# Antibody Fv edits against the ribonuclease P protein component

The target is the ribonuclease P protein component from Saganbacteria.

Target sequence: MKNKEFEEVYNQGQRFYSTFFTFVVLRSDCFAWGFVISKKHGSAVCRNKIKRRLRSIVDKIKGSLSNPFRVIVIPKPGINKFKFGELVEKFIEATRKAKLIS

Starting Fv, numbered sequentially along each chain: VH: QVQLQESGGDLVKPGGSLRLSCAASGFDHELDDMNWVRQAPGKGLEWLSSIFIFLGFTNYADSVKGRFTISRDNAKNSLYLQMNSLRAEDTAVYYCARTDNTLGEGPVLVYWGQGTLVTVSS VL: QSALTQPPSASGSPGQSVTISCTGTSSDTGNMNYLSWYQQHPGKAPKLMIYEVSKRPSGVPDRFSGSKSGNTASLTVSGLQAEDEADYFCSSVGTGNRWVFGGGTKLTVL

Modelled complex:
């Protein structure tokens, strides 16, 4: 997702809030995911690990999506403390709250 | 402690320009939005503009779009509002206000400065 | 006009309870589950009193409470005290990630 597309979704998308994530969702003709990962989430190694883990979860749920959306995922600080299974649970909860899966 | 302090309010003539500053201290606001909100004398609060500090994404109220520009300097923990083509109806106290993404799940303007007065008069 | 509608005034005697309403009247009000309330004394900045409809930040007395029914949020001030005399504003984030404020309610303690 290019920076202009990222800003469009950020400003115009519908926001869904949960304990550990904010999802910003804009209807689109294709699926795209962006992750807002900053120094508050940890070191460069930690941030890259978070990105890889979240992309893995997204890849697993793509088959459950009924409509194309562009989605920005803004994790709260402190998600780096979760084991992968815990992170999956929190992400799926947020995804359901955002009505991206059934 | 998080503190926000506005400065730069002044008396200006219609059509003039003014630049407001908001100094932030006591916290890193990278994942939060910073906002300008004004209050005309005896009136309610009006949101004007926001900036997402991390990525610099800006948003504006229709009443000021094209005349006002929000910006930030992350190295100085400072927020700015450049106001051009000022009108009498822009007379107000201008506040900077900040969200806190660790309070609750959703958005809330937790931190407010004391405000700075802008008077637009002949 | 504001997308969040409040009565312009409210009043009560010391020790009584007063409720101030805030009604979302358009799509621009956003998700009312994330509505906040602010207190503003004359010449002072707004102070957050309630967030997410009913939650109190640290330092706000429990005589301030919030609730919601449908598109109408309510701030209740119980055990009214003289220092509660102030303007009260509701707020939410509306469509387009834009903040919306109610017009404000002047609370008078009689």
């Amino acid at each position: 997702m290019k920076n202009k597309e990222f800003e469009e979704v950020y400003n115009q998308g519908q926001r869904f809030y949960s304990t550990f994530f904010t999802f910003v969702v804009l209807r689109s003709d294709c699926f795209a995911w962006g992750f807002v990962i900053s120094k508050k989430h940890g070191s460069a190694v930690c941030r890259n690990k978070i990105k890889r883990r979240l992309r893995s979860i997204v890849d697993k749920i793509k088959g459950s999506l009924s409509n194309p959306f562009r989605v920005i995922v803004i994790p709260k600080p402190g998600i780096n403390k979760f084991k992968f299974g815990e992170l999956v649970e929190k992400f799926i909860e947020a995804t359901r709250k955002a009505k991206l899966i059934s | 402690q998080v503190q926000l302090q506005e400065s730069g309010g002044d008396l200006v003539k219609p059509g003039g320009s003014l630049r407001l500053s908001c100094a932030a201290s006591g916290f890193d606001h990278e994942l939060d939005d910073m906002n300008w909100v004004r209050q005309a004398p005896g009136k309610g609060l009006e949101w004007l503009s926001s900036i997402f500090i991390f990525l610099g994404f800006t948003n504006y109220a229709d009443s000021v779009k094209g005349r006002f520009t929000i910006s930030r300097d992350n190295a100085k923990n400072s927020l700015y509002l450049q106001m051009n083509s000022l009108r009498a109806e822009d007379t107000a106290v201008y506040y900077c206000a900040r969200t806190d993404n660790t309070l609750g799940e959703g958005p809330v303007l937790v931190y407010w400065g004391q405000g700075t007065l802008v008077t637009v008069s002949s | 006009q504001s997308a969040l509608t409040q009565p312009p005034s409210a009043s009560g005697s010391p020790g009584q309870s007063v409720t101030i309403s805030c009604t979302g009247t358009s799509s621009d009000t956003g998700n009312m589950n994330y509505l906040s309330w602010y207190q503003q004394h004359p010449g002072k900045a707004p102070k957050l009193m309630i967030y997410e409809v009913s939650k109190r930040p640290s330092g706000v007395p429990d005589r301030f409470s919030g609730s919601k029914s449908g598109n109408t949020a309510s701030l209740t001030v119980s055990g009214l005290q003289a220092e509660d005399e102030a303007d009260y504003f509701c707020s939410s984030v509306g469509t387009g990630n834009r903040w919306v404020f109610g017009g404000g309610t002047k609370l008078t303690v009689l």

All structures and outcomes are computed rather than measured, with each effect judged by comparing predicted interfaces.

## Heavy-chain F52→M and L55→Y

In the starting design, the first reference, heavy-chain F52 rests on target Y10 and V36, while heavy-chain L55 grazes V36. The mutant scores below the reference. Tyrosine packs against target F6 and V36, but methionine keeps only Y10, and heavy-chain D28 loses its backbone hydrogen bond to target K40. The added packing may not compensate for the missing ring at position 52.

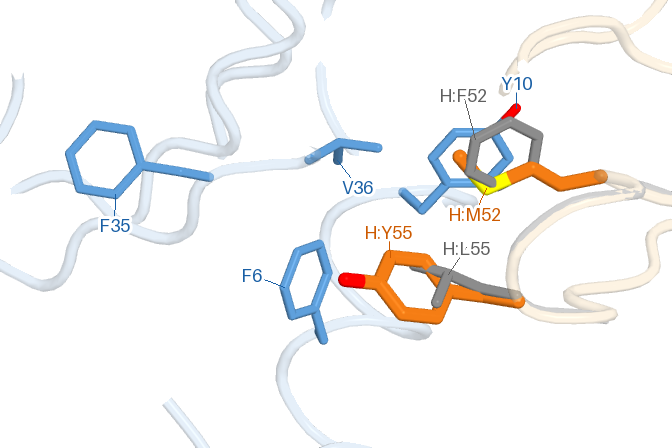
Heavy-chain F52→M and L55→Y near target F6, Y10 and V36, with old side chains gray, new ones orange and target residues blue. Throughout, dashed lines are the polar contacts of just the one model drawn; some don't hold up in repeat predictions, and the text doesn't count them.

## Heavy-chain P107→Y and light-chain Y34→M

Both original residues lie against target Y17. Replacing them is predicted to be harmful. The new tyrosine reaches target R15 and Y17, but methionine finds no stable partner, and heavy-chain E105 loses its contact with target S18 and its salt bridge to K97. Changes around Y17 appear to disturb the adjoining loop contacts.

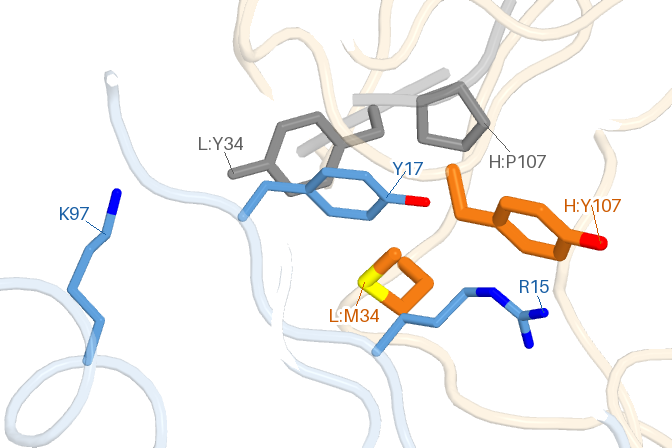
Heavy-chain P107→Y and light-chain Y34→M beside target R15, Y17 and K97.

## Heavy-chain D33→E and G106→A

Heavy-chain D33 hydrogen-bonds to target Y10, and heavy-chain G106 only skims target Y17. The pair of edits is predicted to be advantageous, and this mutant becomes the reference. Glutamate keeps the Y10 bond and alanine packs against Y17, although heavy-chain D28 loses its backbone bond to target K40. Either the longer acid or the added methyl group could account for the gain.

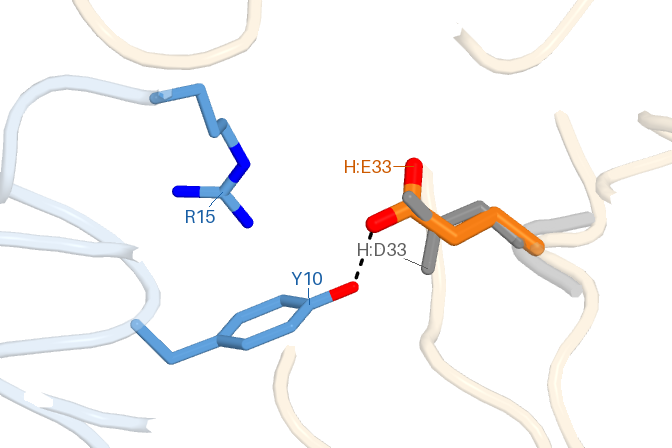
Heavy-chain D33→E beside target Y10 and R15.

## Heavy-chain P107→F and light-chain N97→R

Heavy-chain P107 sits on target Y17, while light-chain N97 contacts and hydrogen-bonds to target R15. This mutant scores far below the reference. Phenylalanine trades Y17 for R15, and arginine engages target Y10 and N11 but brings positive charge close to R15. Repulsion may contribute, as may the loss of backbone bonds from heavy-chain N101 and G104 to target K76.

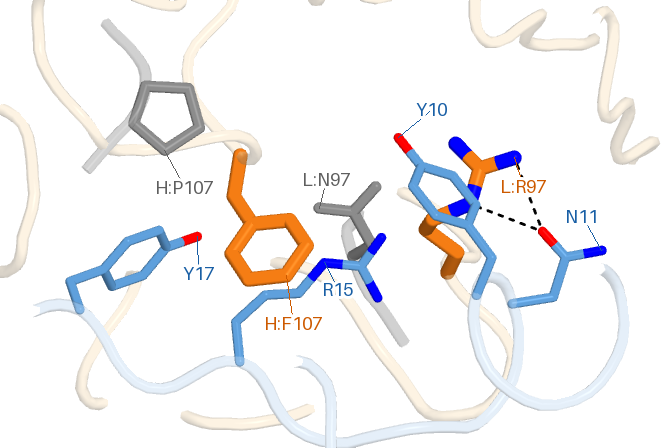
Light-chain N97→R and heavy-chain P107→F near target Y10, N11, R15 and Y17.

## Heavy-chain F52→I and P107→G

Heavy-chain F52 contacts target Y10 and V36, and heavy-chain P107 contacts target Y17. The edits are predicted to be severely damaging. The mutant cannot be placed reliably on the target, so its contacts offer no explanation. Removing an aromatic ring while loosening a loop could plausibly undermine both patches.

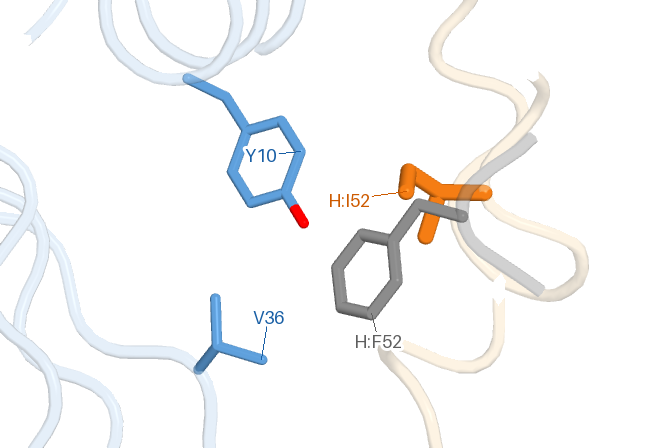
Heavy-chain F52→I with target Y10 and V36.

## Heavy-chain P107→L and light-chain Y34→P

These edits replace the proline and tyrosine that lean on target Y17. The result falls far below the reference. Leucine shifts to target R15, and the light-chain proline makes no lasting contact. Heavy-chain N101 and G104 again lose their bonds to target K76, suggesting that heavy-chain P107 helps shape the CDR-H3 loop.

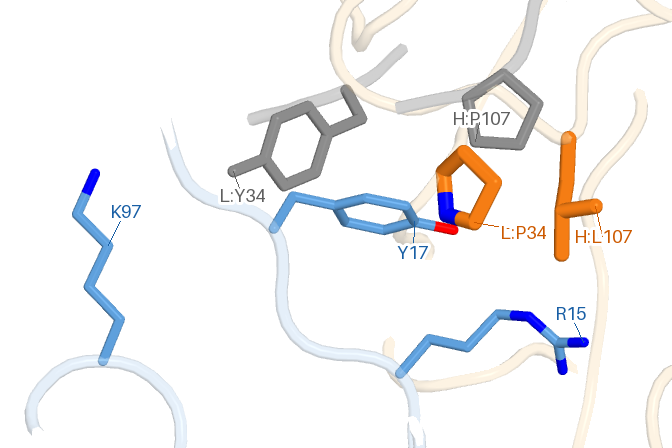
Heavy-chain P107→L and light-chain Y34→P near target R15, Y17 and K97.

## Heavy-chain N101→D and light-chain Y34→K

Heavy-chain N101 bonds through its backbone to target K76, and light-chain Y34 rests against target Y17. Together the edits are predicted to be harmful. Each new residue only brushes its predecessor's partner. Aspartate forms no salt bridge despite the nearby positive charge, and lysine is probably a poor substitute for a flat ring against Y17.

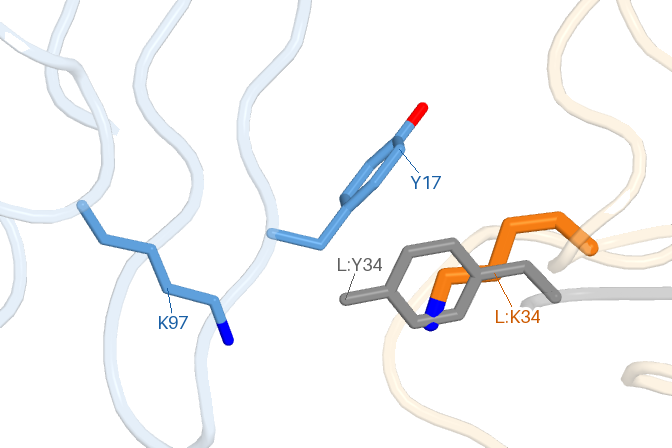
Light-chain Y34→K beside target Y17 and K97.

## Heavy-chain T102→F and G104→W

Heavy-chain T102 just reaches target P77, while the backbone of heavy-chain G104 bonds to target K76. The mutant scores below the reference. Phenylalanine spreads across target K40, H41, K76 and P77, but tryptophan loses the backbone bond. Some contacts appear elsewhere, while others to target N11, I37 and S38 disappear, so the added bulk may shift the whole Fv.

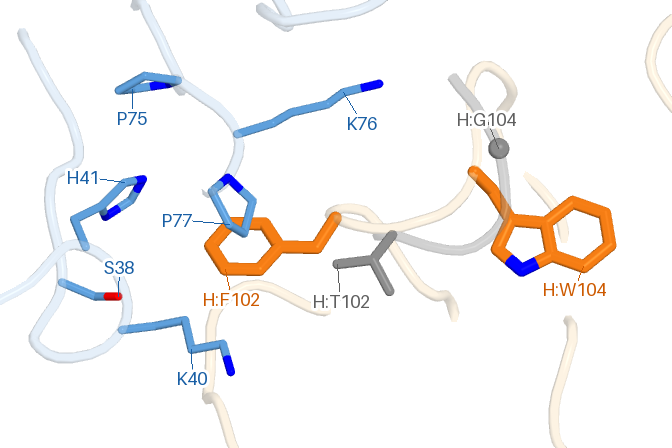
Heavy-chain T102→F and G104→W among target K40, H41, K76 and P77.

## Light-chain Y34→K and G96→N

Light-chain Y34 packs against target Y17, and light-chain G96 lies at the edge of target N11. This combination is predicted to be damaging. Asparagine adds no firm contact, and lysine again only grazes Y17. Since both mutants carrying Y34→K decline, the missing ring is a likely cause, though neither tests it alone.

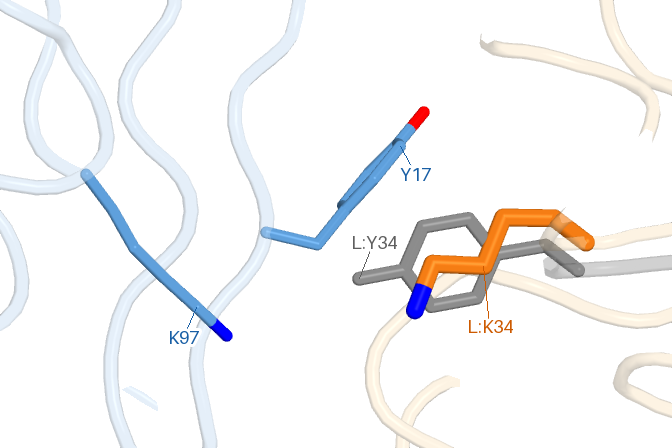
Light-chain Y34→K with target Y17 and K97.

## Heavy-chain N59→P and light-chain Y34→F

Heavy-chain N59 lightly contacts target N11, and light-chain Y34 meets target Y17. The mutant scores far below the reference. Phenylalanine preserves the Y17 packing and proline settles against N11, but heavy-chain T58 loses its backbone bond to N11. Light-chain N97 also releases target R15, which now lies near the like charge of light-chain R98. Backbone distortion by proline is plausible, although the missing tyrosine hydroxyl may also matter.

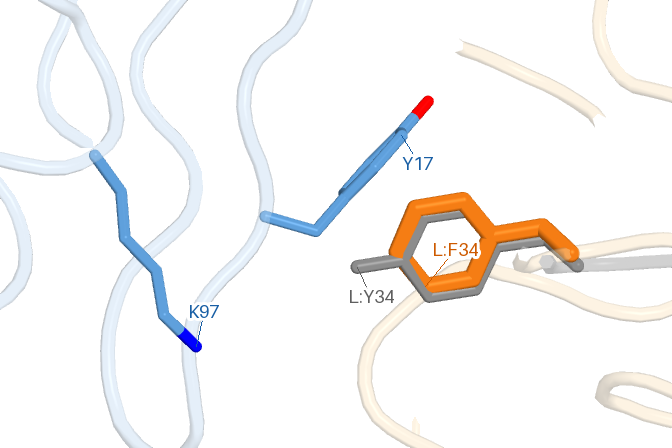
Light-chain Y34→F beside target Y17 and K97.

## Heavy-chain E30→I and L31→A

Both original residues pack against target S38, and heavy-chain E30 also hydrogen-bonds to S38 and the backbone of target K39. The edits are predicted to be very harmful. Isoleucine merely skims target K40, and alanine scarcely reaches S38. Neither side chain can form hydrogen bonds, which probably leaves this polar target loop poorly held.

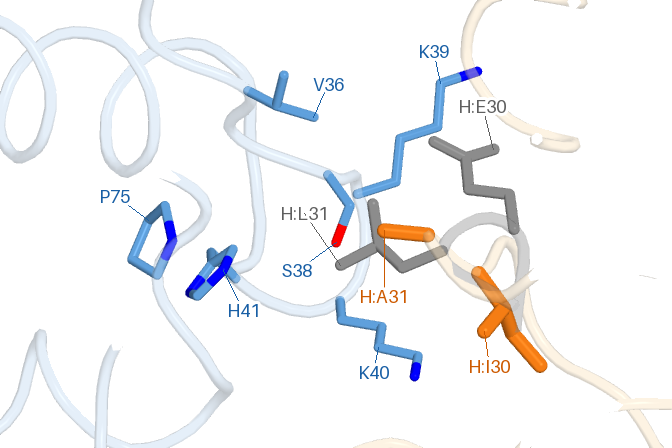
Heavy-chain E30→I and L31→A near target S38, K39, K40 and H41.

## Heavy-chain N101→T and A106→G

Heavy-chain N101 makes a backbone bond to target K76, and heavy-chain A106 sits against target Y17. These edits are predicted to be tolerated, scoring about level with the reference, which is retained. Threonine keeps the bond, while glycine gives up most of the Y17 contact. The alanine methyl group may therefore be dispensable, unless threonine offsets its loss.

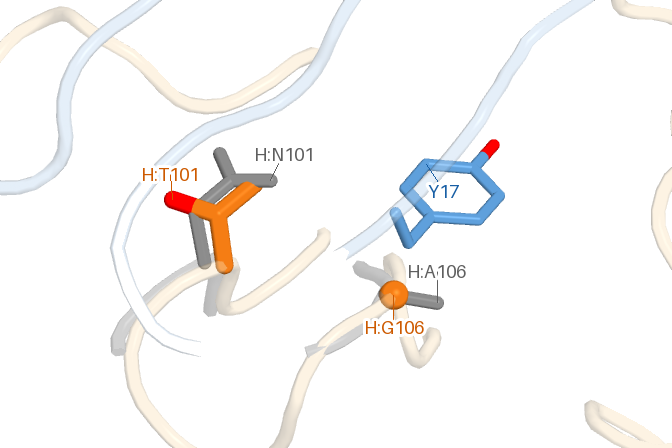
Heavy-chain N101→T and A106→G with target Y17.

## Heavy-chain E30→A and P107→V

Heavy-chain E30 hydrogen-bonds to target S38 and K39, and heavy-chain P107 lies on target Y17. Their replacement scores below the reference. Alanine loses those bonds, valine only brushes target R15 and Y17, and heavy-chain E105 loses its salt bridge to target K97. New contacts elsewhere, with target F6, Y10 and H41, apparently do not compensate.

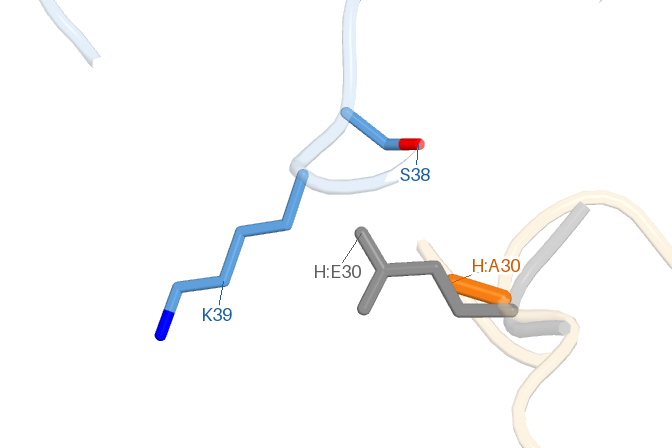
Heavy-chain E30→A beside target S38 and K39.

## Heavy-chain F57→R and N101→D

Heavy-chain F57 covers F6, E7 and Y10 on a target helix, while heavy-chain N101 bonds to target K76. The mutant is predicted to be strongly damaging. Arginine gains a salt bridge to E7 but leaves F6, and the backbone bonds from heavy-chain positions 58 and 101 to target N11 and K76 disappear. This aromatic helix face may suit a ring better than a charge, though aspartate could share the blame.

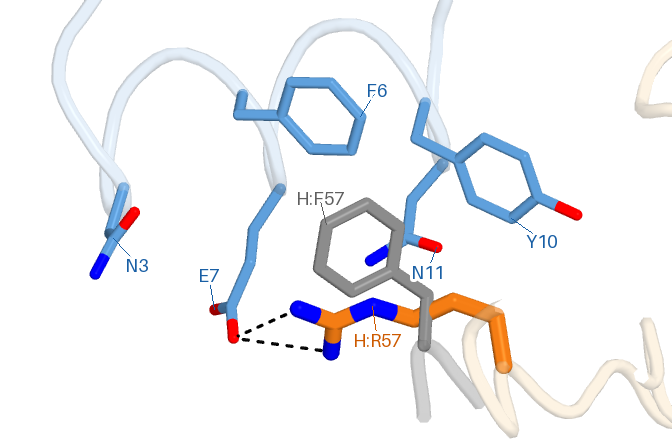
Heavy-chain F57→R near target F6, E7, Y10 and N11.

## Heavy-chain E105→L and P107→L

Heavy-chain E105 touches target S18, bonds through its backbone to K76 and forms a salt bridge with K97. Heavy-chain P107 contacts target Y17. With leucine at both positions, the mutant scores far below the reference. No dependable arrangement of the complex emerges, so its contacts are unknown. Losing both charge and proline rigidity may unsettle CDR-H3.

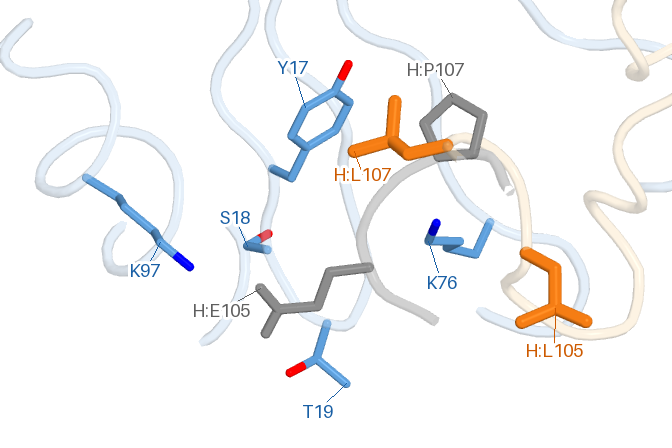
Heavy-chain E105→L and P107→L, superimposed on the earlier design's pose, near target Y17, S18, K76 and K97.

## Heavy-chain H29→N and light-chain G96→T

Heavy-chain H29 has only marginal contact with target K40, as does light-chain G96 with target N11. The mutant scores above the reference and replaces it. Asparagine packs against K40, while threonine skims target N11, Q12 and G13. Heavy-chain L31 gains packing with target H41 and P77, and heavy-chain L55 with target F6. The benefit may reflect closer seating of neighboring residues, but cannot be assigned to either edit.

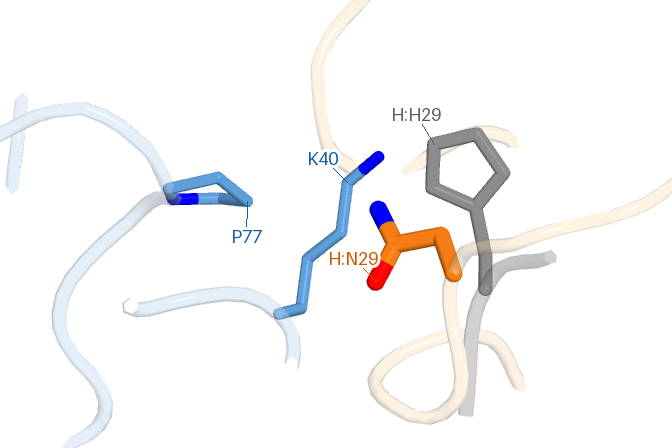
Heavy-chain H29→N beside target K40 and P77.

## Heavy-chain T58→A and E105→D

The backbone of heavy-chain T58 bonds to target E7 and N11, and heavy-chain E105 engages target S18, K76 and K97. The edits are predicted to be harmless but offer no clear gain, and are not carried forward. Alanine retains only the N11 bond. Aspartate keeps S18 and K76 and adds target Y17, but loses the K97 salt bridge. That packing and a new backbone bond between light-chain T95 and target R15 may balance the losses.

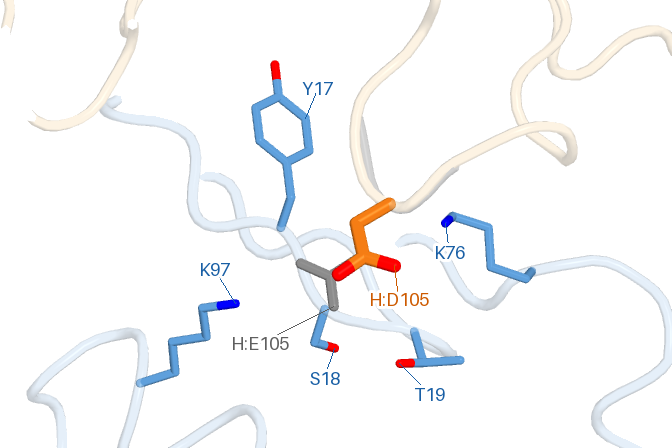
Heavy-chain E105→D near target Y17, S18, K76 and K97.

## Final design and target preferences

The best design carries heavy-chain H29→N, D33→E and G106→A with light-chain G96→T. It scores far above the starting design, and its interface is predicted with confidence.

Final sequence: VH: QVQLQESGGDLVKPGGSLRLSCAASGFDNELDEMNWVRQAPGKGLEWLSSIFIFLGFTNYADSVKGRFTISRDNAKNSLYLQMNSLRAEDTAVYYCARTDNTLGEAPVLVYWGQGTLVTVSS VL: QSALTQPPSASGSPGQSVTISCTGTSSDTGNMNYLSWYQQHPGKAPKLMIYEVSKRPSGVPDRFSGSKSGNTASLTVSGLQAEDEADYFCSSVGTTNRWVFGGGTKLTVL

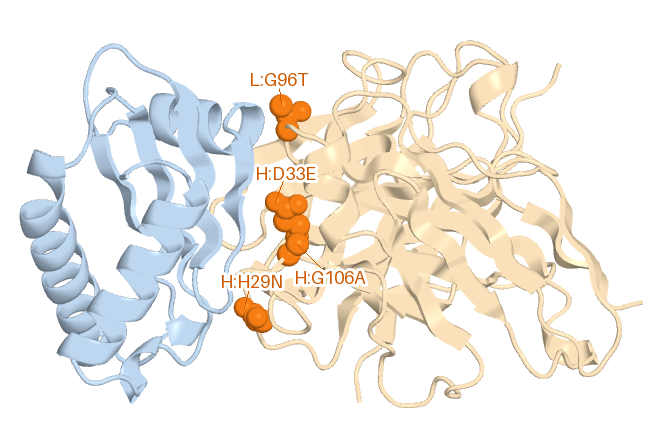
The final complex, with the target pale blue, the binder pale orange and side chains that differ from the start as orange spheres.

The predictions favor an interface carried mainly by the heavy chain, although paired edits make single-position preferences tentative. Aromatic heavy-chain F52, F54 and F57 cover the target surface around F6, Y10 and V36. Hydrogen-bonding acids suit heavy-chain positions 30 and 33, facing target S38 and Y10 respectively, while heavy-chain N29 and L31 add packing around target K40, H41 and P77.

At target Y17, the favored partners are proline at heavy-chain 107 and tyrosine at light-chain 34, since every mutant replacing either scores lower. Target K76 is best met by backbone hydrogen bonds, with asparagine or threonine at heavy-chain 101, glycine at 104 and an acid at 105, whose salt bridge appears replaceable.

The predictions disfavor bulky substitutions in CDR-H3, aspartate at heavy-chain 101, proline at heavy-chain 59, nonpolar residues at heavy-chain 30 and positive charge near target R15. They favor modest edits that add packing while preserving the aromatic contacts and the backbone bonds to target N11 and K76.